Scientist: The target is a tetratricopeptide repeat protein from the spotted fever group.

Target sequence: MNDYKAHLNKGLTLEKLGKYDLSLESYNKALELEPNDFETQAQIQALDMQKAKIVIIYYDYYNVHINLVIIIIIYTL

Starting antibody Fv, numbered sequentially along each chain: VH: EVQLVESGGGLVQPGGSLRLSCAASGFDIDDRSIHWVRQAPGKGLEWVAAINPYFERIYYADSVKGRFTISADTSKNTAYLQMNSLRAEDTAVYYCSRGPGSDGNGVWGQGTLVTVSS VL: DIQMTQSPSSLSASVGDRVTITCRASQDINNFLAWYQQKPGKAPKLLIYSADKLESGVPSRFSGSRSGTDFTLTISSLQPEDFATYYCQQLYWYPLTFGQGTKVEIK

Structures and binding outcomes here are all predictions from modeled interfaces, not measurements.

What does VH G99P with VL L96I do?

Colleague: It ranks better and becomes the reference. VH position 99, in CDR-H3, has no steady contact either way, and VL I96 packs on target F38 as leucine did. Elsewhere, VH F55 shifts from target L12 to Y27 and E39, and VH E56 gains a salt bridge to target K16. Proline may stiffen the loop, but neither replacement is isolated.

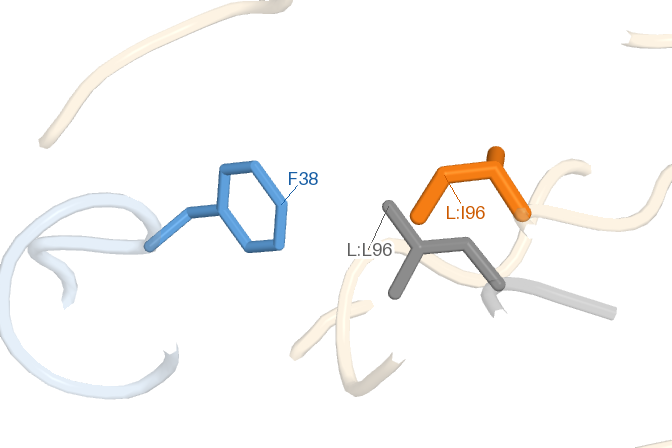
VL L96I beside target F38, with the old side chain gray, the new one orange and target residues blue. Throughout, dashed lines are the polar contacts of just the one model drawn; the discussion ignores those that don't recur across predictions.

Scientist: And VL N30S/F32Y, in CDR-L1?

Colleague: Predicted binding is about the same, so the reference stays. VL position 30 makes no steady contact. VL Y32 keeps the ring against target N36, F38 and Q41, and adds a hydrogen bond to the backbone of target P35.

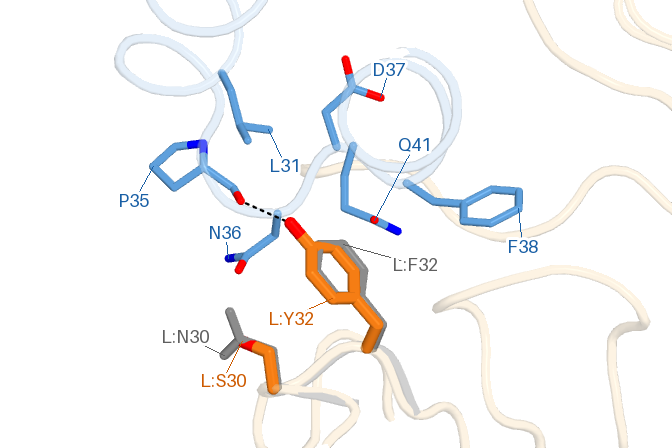
VL N30S/F32Y near target P35, N36, F38 and Q41.

Scientist: What about VL F32Y alone?

Colleague: It is predicted to be harmless, with no gain, and is not kept. The same bond to target P35 forms, perhaps only repaying the cost of taking the hydroxyl out of water.

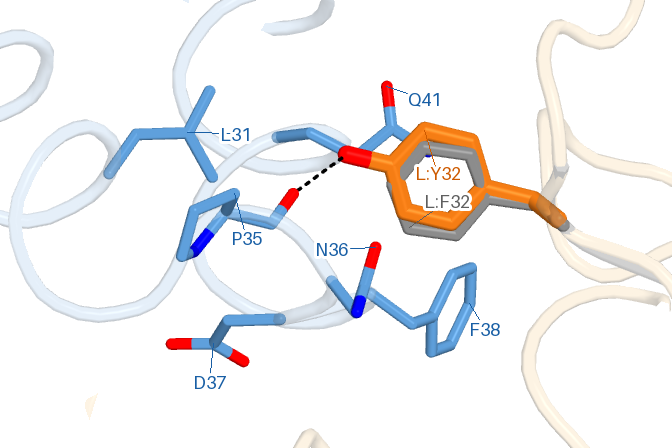
VL F32Y near target P35, N36, F38 and Q41.

Scientist: How does VL F32L/Y92W fare?

Colleague: It ranks worse. VL L32 still touches target N36 and Q41 but loses F38. VL W92, in CDR-L3, packs only on target Q41, giving up Q45 and the hydrogen bonds its backbone made to both glutamines. Either the lost ring or the bulkier indole could be responsible.

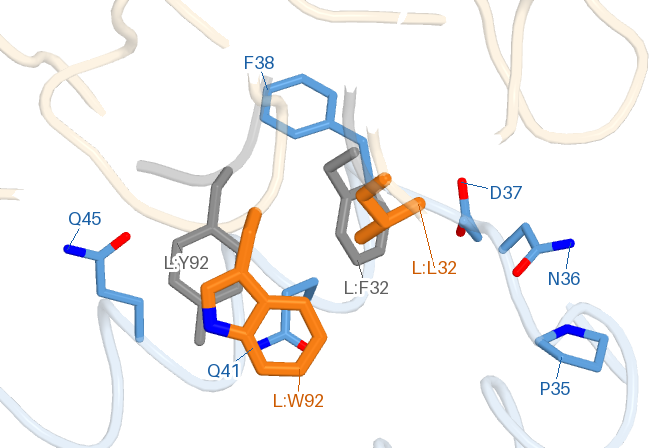
VL F32L/Y92W near target N36, F38, Q41 and Q45.

Scientist: What happens with VH F55T/P99G/N105K and VL E55Q?

Colleague: Predicted binding is far weaker, with no reliable bound structure. Of these residues, only VH F55 in CDR-H2 had steady contacts, against target Y27, E39 and Q43. Threonine probably cannot cover that surface, though the other replacements may contribute.

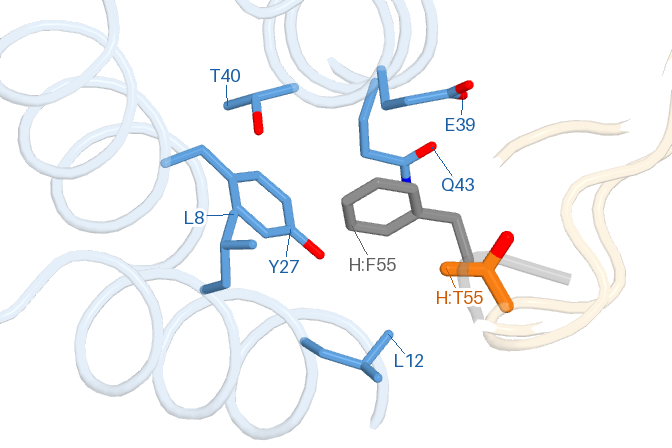
VH F55T laid onto the earlier design's pose, near target Y27, E39 and Q43.

Scientist: And VH S33R/Y59V with VL F32Y/Y94F?

Colleague: This is computed to be strongly unfavorable, and the model cannot place it confidently. In the reference, VH S33 in CDR-H1 hydrogen-bonds to target E39 through both backbone and side chain. Arginine complements the charge but may not fit. VL F32Y is tolerated alone, while the changes at VH Y59, which grazed target A46, and VL Y94, which lay against target F38, remain suspects.

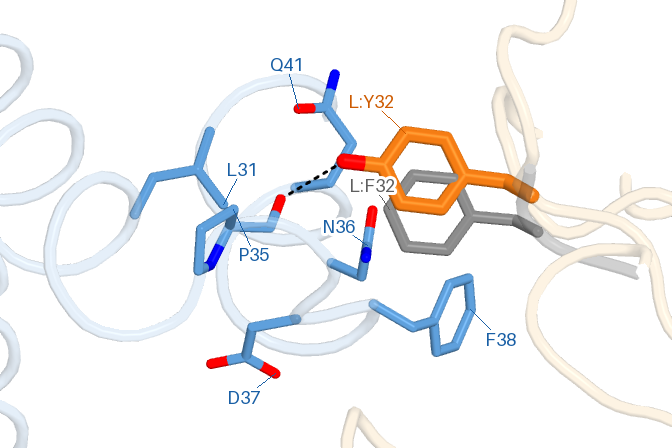
VL F32Y near target P35, N36, F38 and Q41.

Scientist: What does VH N105S do by itself?

Colleague: It ranks about level, and the reference is unchanged. Neither side chain at this CDR-H3 position steadily touches the target. VH S102 and VL N31 lose contacts with target N36, at no evident cost.

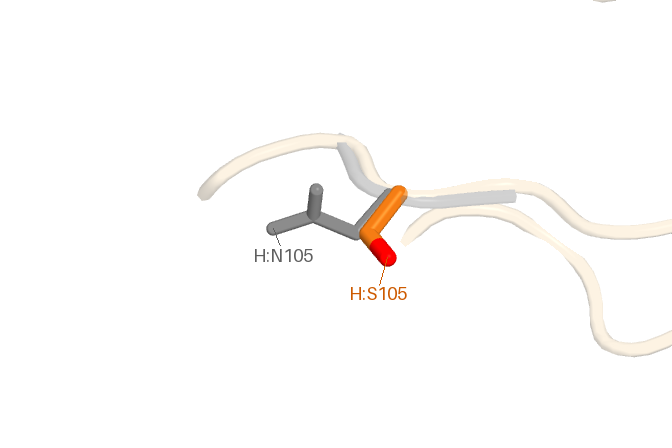
VH N105S, with no target residue close enough to draw.

Scientist: What about VH P53L/D103S/N105S with VL F32Y?

Colleague: Predicted binding is stronger, and all four replacements enter the reference. VL Y32 again bonds to the backbone of target P35. The three VH positions have no steady contacts, but VH H35 now packs on target F38, and VH F55 on target T40. Since VH N105S and VL F32Y are each neutral alone, I infer that VH P53L, VH D103S or the combination helps indirectly, perhaps through loop shape or less negative charge near an acidic target loop.

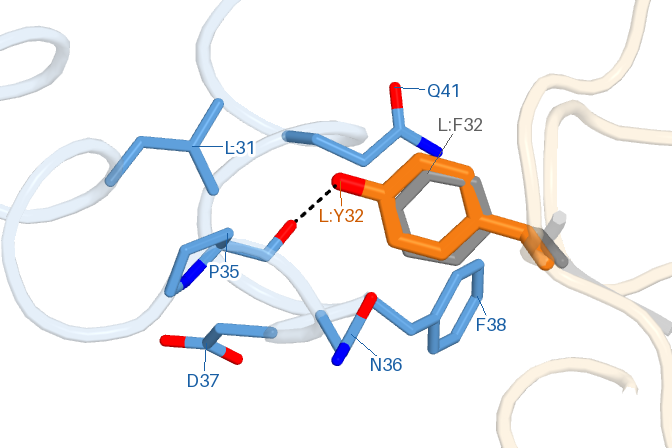
VL F32Y near target P35, N36, F38 and Q41.

Scientist: How about VH S33R/S102Y with VL S50M/I96V?

Colleague: It ranks far worse, without a trustworthy pose. Three small serines become bulky: VH S33 bonded to target E39, VH S102 to target E34 and the D37 backbone, and VL S50 sat against target N36. Crowding is plausible, though VL I96V also shortens a side chain that met target F38.

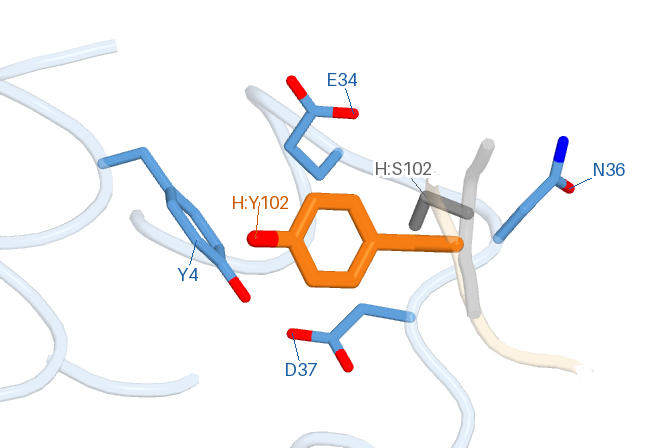
VH S102Y near target E34, N36 and D37.

Scientist: And VH N52Y, in CDR-H2?

Colleague: It is predicted to be harmful. Asparagine hydrogen-bonds to target E39, whereas tyrosine only packs there. VL Y94 and I96 also lose target F38, and a new salt bridge from VH R32 to target E39 does not compensate. The carboxylate appears to prefer a compact donor here.

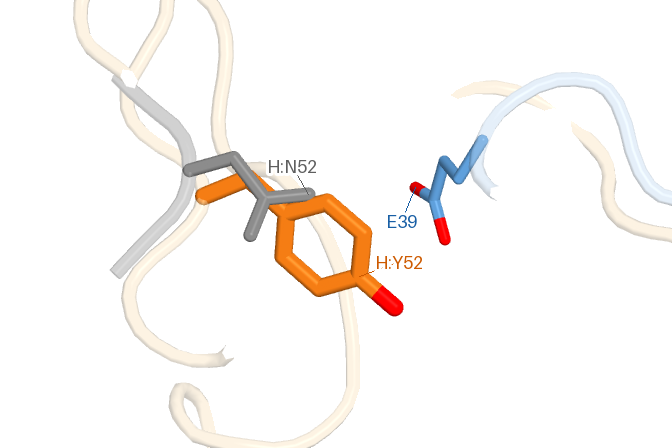
VH N52Y beside target E39.

Scientist: What does VL I96L do, restoring the starting residue?

Colleague: It is computed to be favorable and becomes the reference. Leucine only brushes target F38, where isoleucine packed against it. VH P99 now meets that ring, while VH H35 and VL Y94 lose their packing on it. The contacts don't clearly explain the gain. It hints that VH G99P drove the first variant's improvement, although the background has since changed.

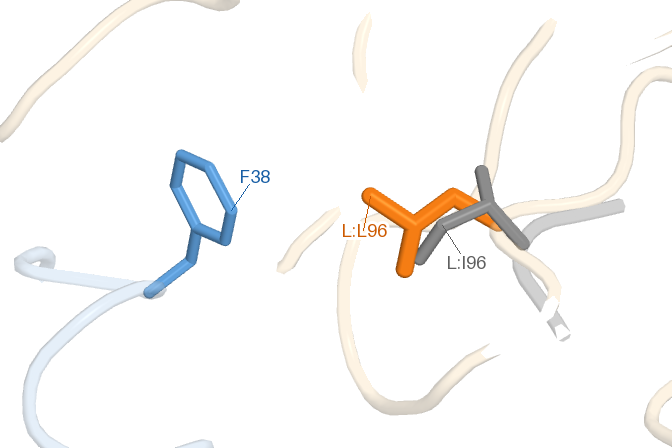
VL I96L beside target F38.

Scientist: What about VH Y54H/F55L/G101L/S102L?

Colleague: Predicted binding is much weaker, and no dependable complex emerges. VH Y54 lay against target L8 and L12 and hydrogen-bonded to N9, while VH F55 covered target Y27, E39, T40 and Q43. Smaller side chains probably underfill those surfaces. The CDR-H3 leucines may also crowd the target's E34 to D37 loop.

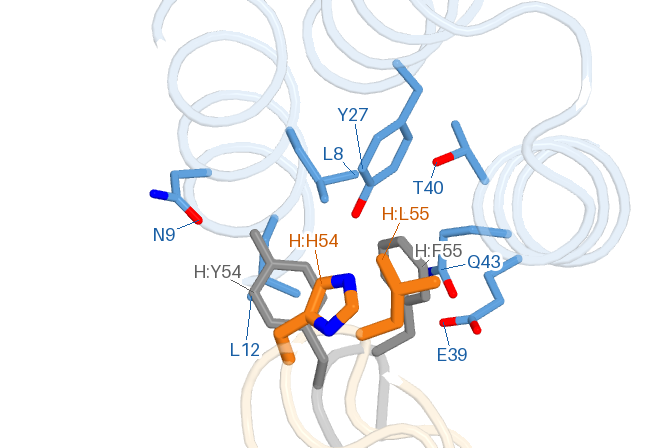
VH Y54H/F55L near target L8, N9, L12, Y27, E39, T40 and Q43.

Scientist: And VH F55I with VL Y32W?

Colleague: The pair is predicted to be very harmful, leaving the pose uncertain. Isoleucine is hydrophobic but lacks the flat ring VH F55 set against target Y27. Tryptophan is larger than VL Y32 and lacks the hydroxyl that reached target P35. Either could matter.

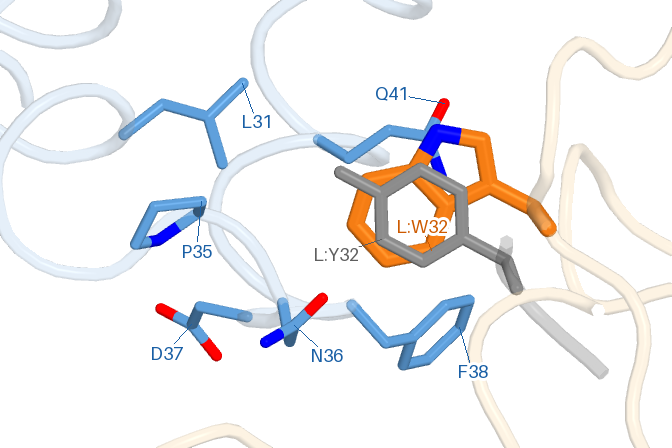
VL Y32W near target P35, N36, F38 and Q41.

Scientist: What if VH F55I comes with VL Y94R?

Colleague: That also ranks far worse, with no convincing placement. VL Y94 only skimmed target F38 and A42, but arginine would bring charge to those nonpolar residues. VH F55I is common to both variants, which suggests the ring matters without isolating it.

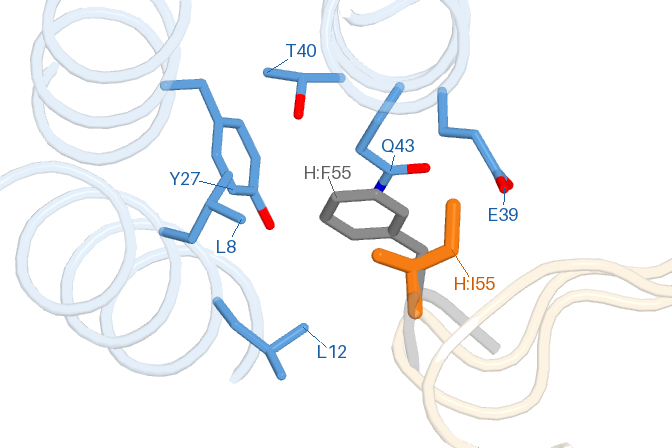
VH F55I laid onto the earlier design's pose, near target Y27, E39, T40 and Q43.

Scientist: How does VH F55S with VL Y32Q/L91W/W93E fare?

Colleague: It is computed to be highly unfavorable, and its binding mode is unresolved. Three aromatic residues turn polar, including VL W93, which spanned target A42, Q45, A46 and M49. Glutamate seems poorly suited to that largely nonpolar helix face. VL L91W also adds bulk where leucine met target F38.

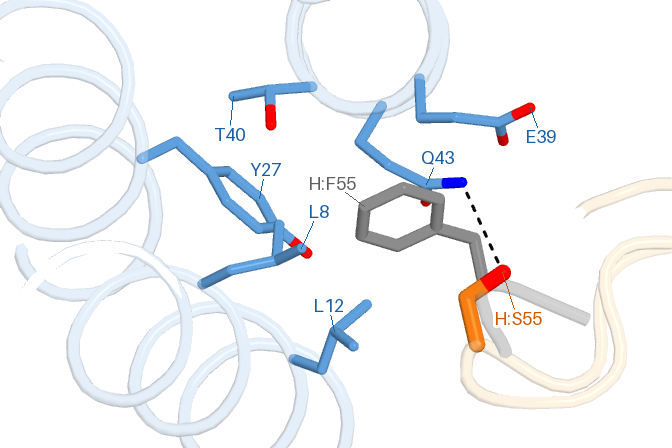
VH F55S near target Y27, E39, T40 and Q43.

Scientist: And VH N52S/F55T/P99G with VL Y94F?

Colleague: Predicted binding is far weaker, with no credible pose. Serine may be too short to copy the bond from VH N52 to target E39. The VH F55 ring is gone again, as is the proline that touched target F38, while VL Y94F removes only a hydroxyl. Their effects cannot be separated.

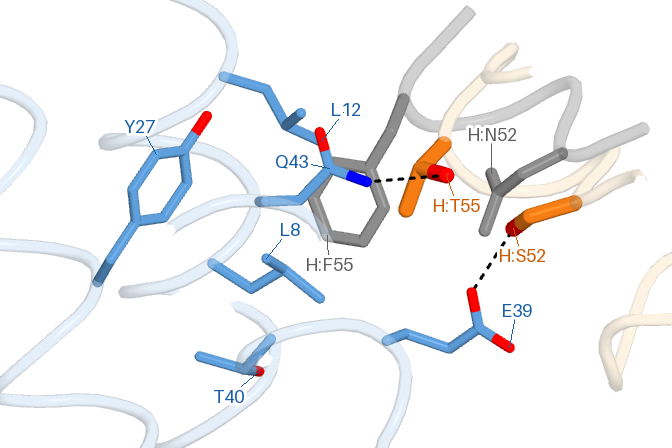
VH N52S/F55T near target Y27, E39, T40 and Q43.

Scientist: What about VH N52P/Y54L/P100E with VL L91I?

Colleague: It ranks much worse and cannot be docked with confidence. Proline cannot donate the hydrogen bond to target E39, and leucine has no hydroxyl for target N9, so both probably cost polar contacts. The other replacements put charge and different branching beside target F38.

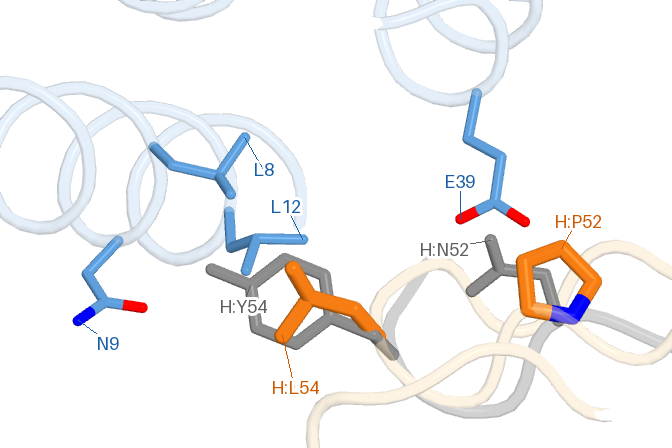
VH N52P/Y54L near target L8, N9, L12 and E39.

Scientist: And VH N52L/Y59R with VL N31S/Y32W?

Colleague: This is predicted to be very harmful, again without a reliable structure. The replaced VH N52, VL N31 and VL Y32 hydrogen-bonded to target E39, N36 and P35 respectively, while VH Y59 was marginal. Disturbing those bonds together is a plausible cause.

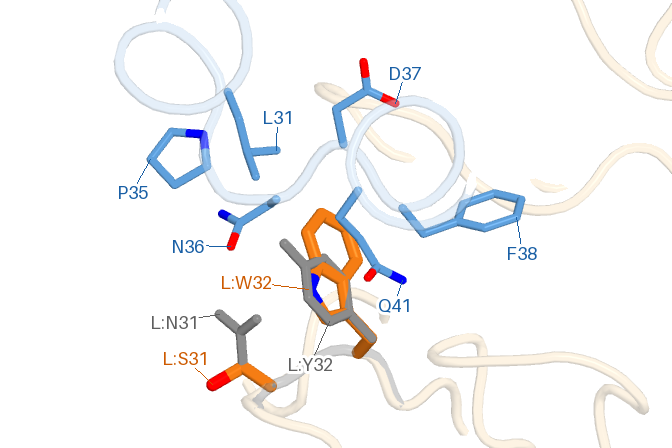
VL N31S/Y32W laid onto the earlier design's pose, near target P35, N36, F38 and Q41.

Scientist: Which design ranks best overall?

Colleague: The reference carrying VH P53L/G99P/D103S/N105S and VL F32Y, with VL L96 restored. It ranks far better than the start, and its predicted interface is confident.

Its sequence is: VH: EVQLVESGGGLVQPGGSLRLSCAASGFDIDDRSIHWVRQAPGKGLEWVAAINLYFERIYYADSVKGRFTISADTSKNTAYLQMNSLRAEDTAVYYCSRPPGSSGSGVWGQGTLVTVSS VL: DIQMTQSPSSLSASVGDRVTITCRASQDINNYLAWYQQKPGKAPKLLIYSADKLESGVPSRFSGSRSGTDFTLTISSLQPEDFATYYCQQLYWYPLTFGQGTKVEIK

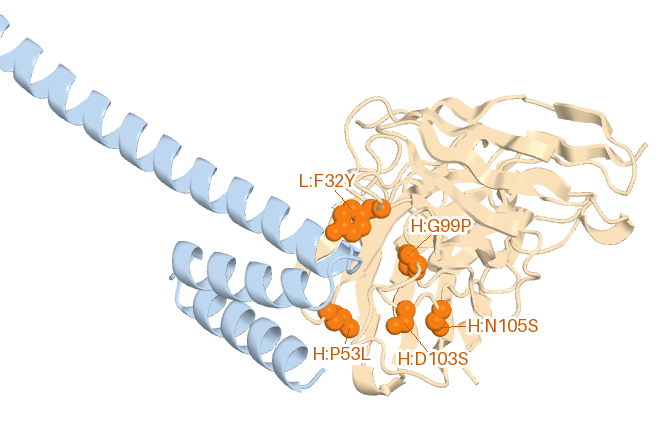
The whole final complex, with the target pale blue, the binder pale orange and side chains that differ from the start as orange spheres.

Scientist: So what does this target want from a binder?

Colleague: The predictions favor compact hydrogen-bond donors at VH S33 and N52 for target E39, and a small polar VH S102 against the target's E34 to D37 loop. They favor aromatics on the helices: VH Y54 at target L8, N9 and L12, VH F55 at target Y27 and Q43, and VL Y92 and W93 along target Q41 to M49. Around target F38, they favor phenylalanine or tyrosine at VL 32, leucine at VL 91 and 96, and probably proline at VH 99. VH E56 and R57 supply opposite charges to target K16 and E15, though neither is varied.

The predictions argue against enlarging the small polar residues or removing the VH F55 ring. Only VH N52Y is shown to be unfavorable on its own, so the other warnings are inferences from combined replacements.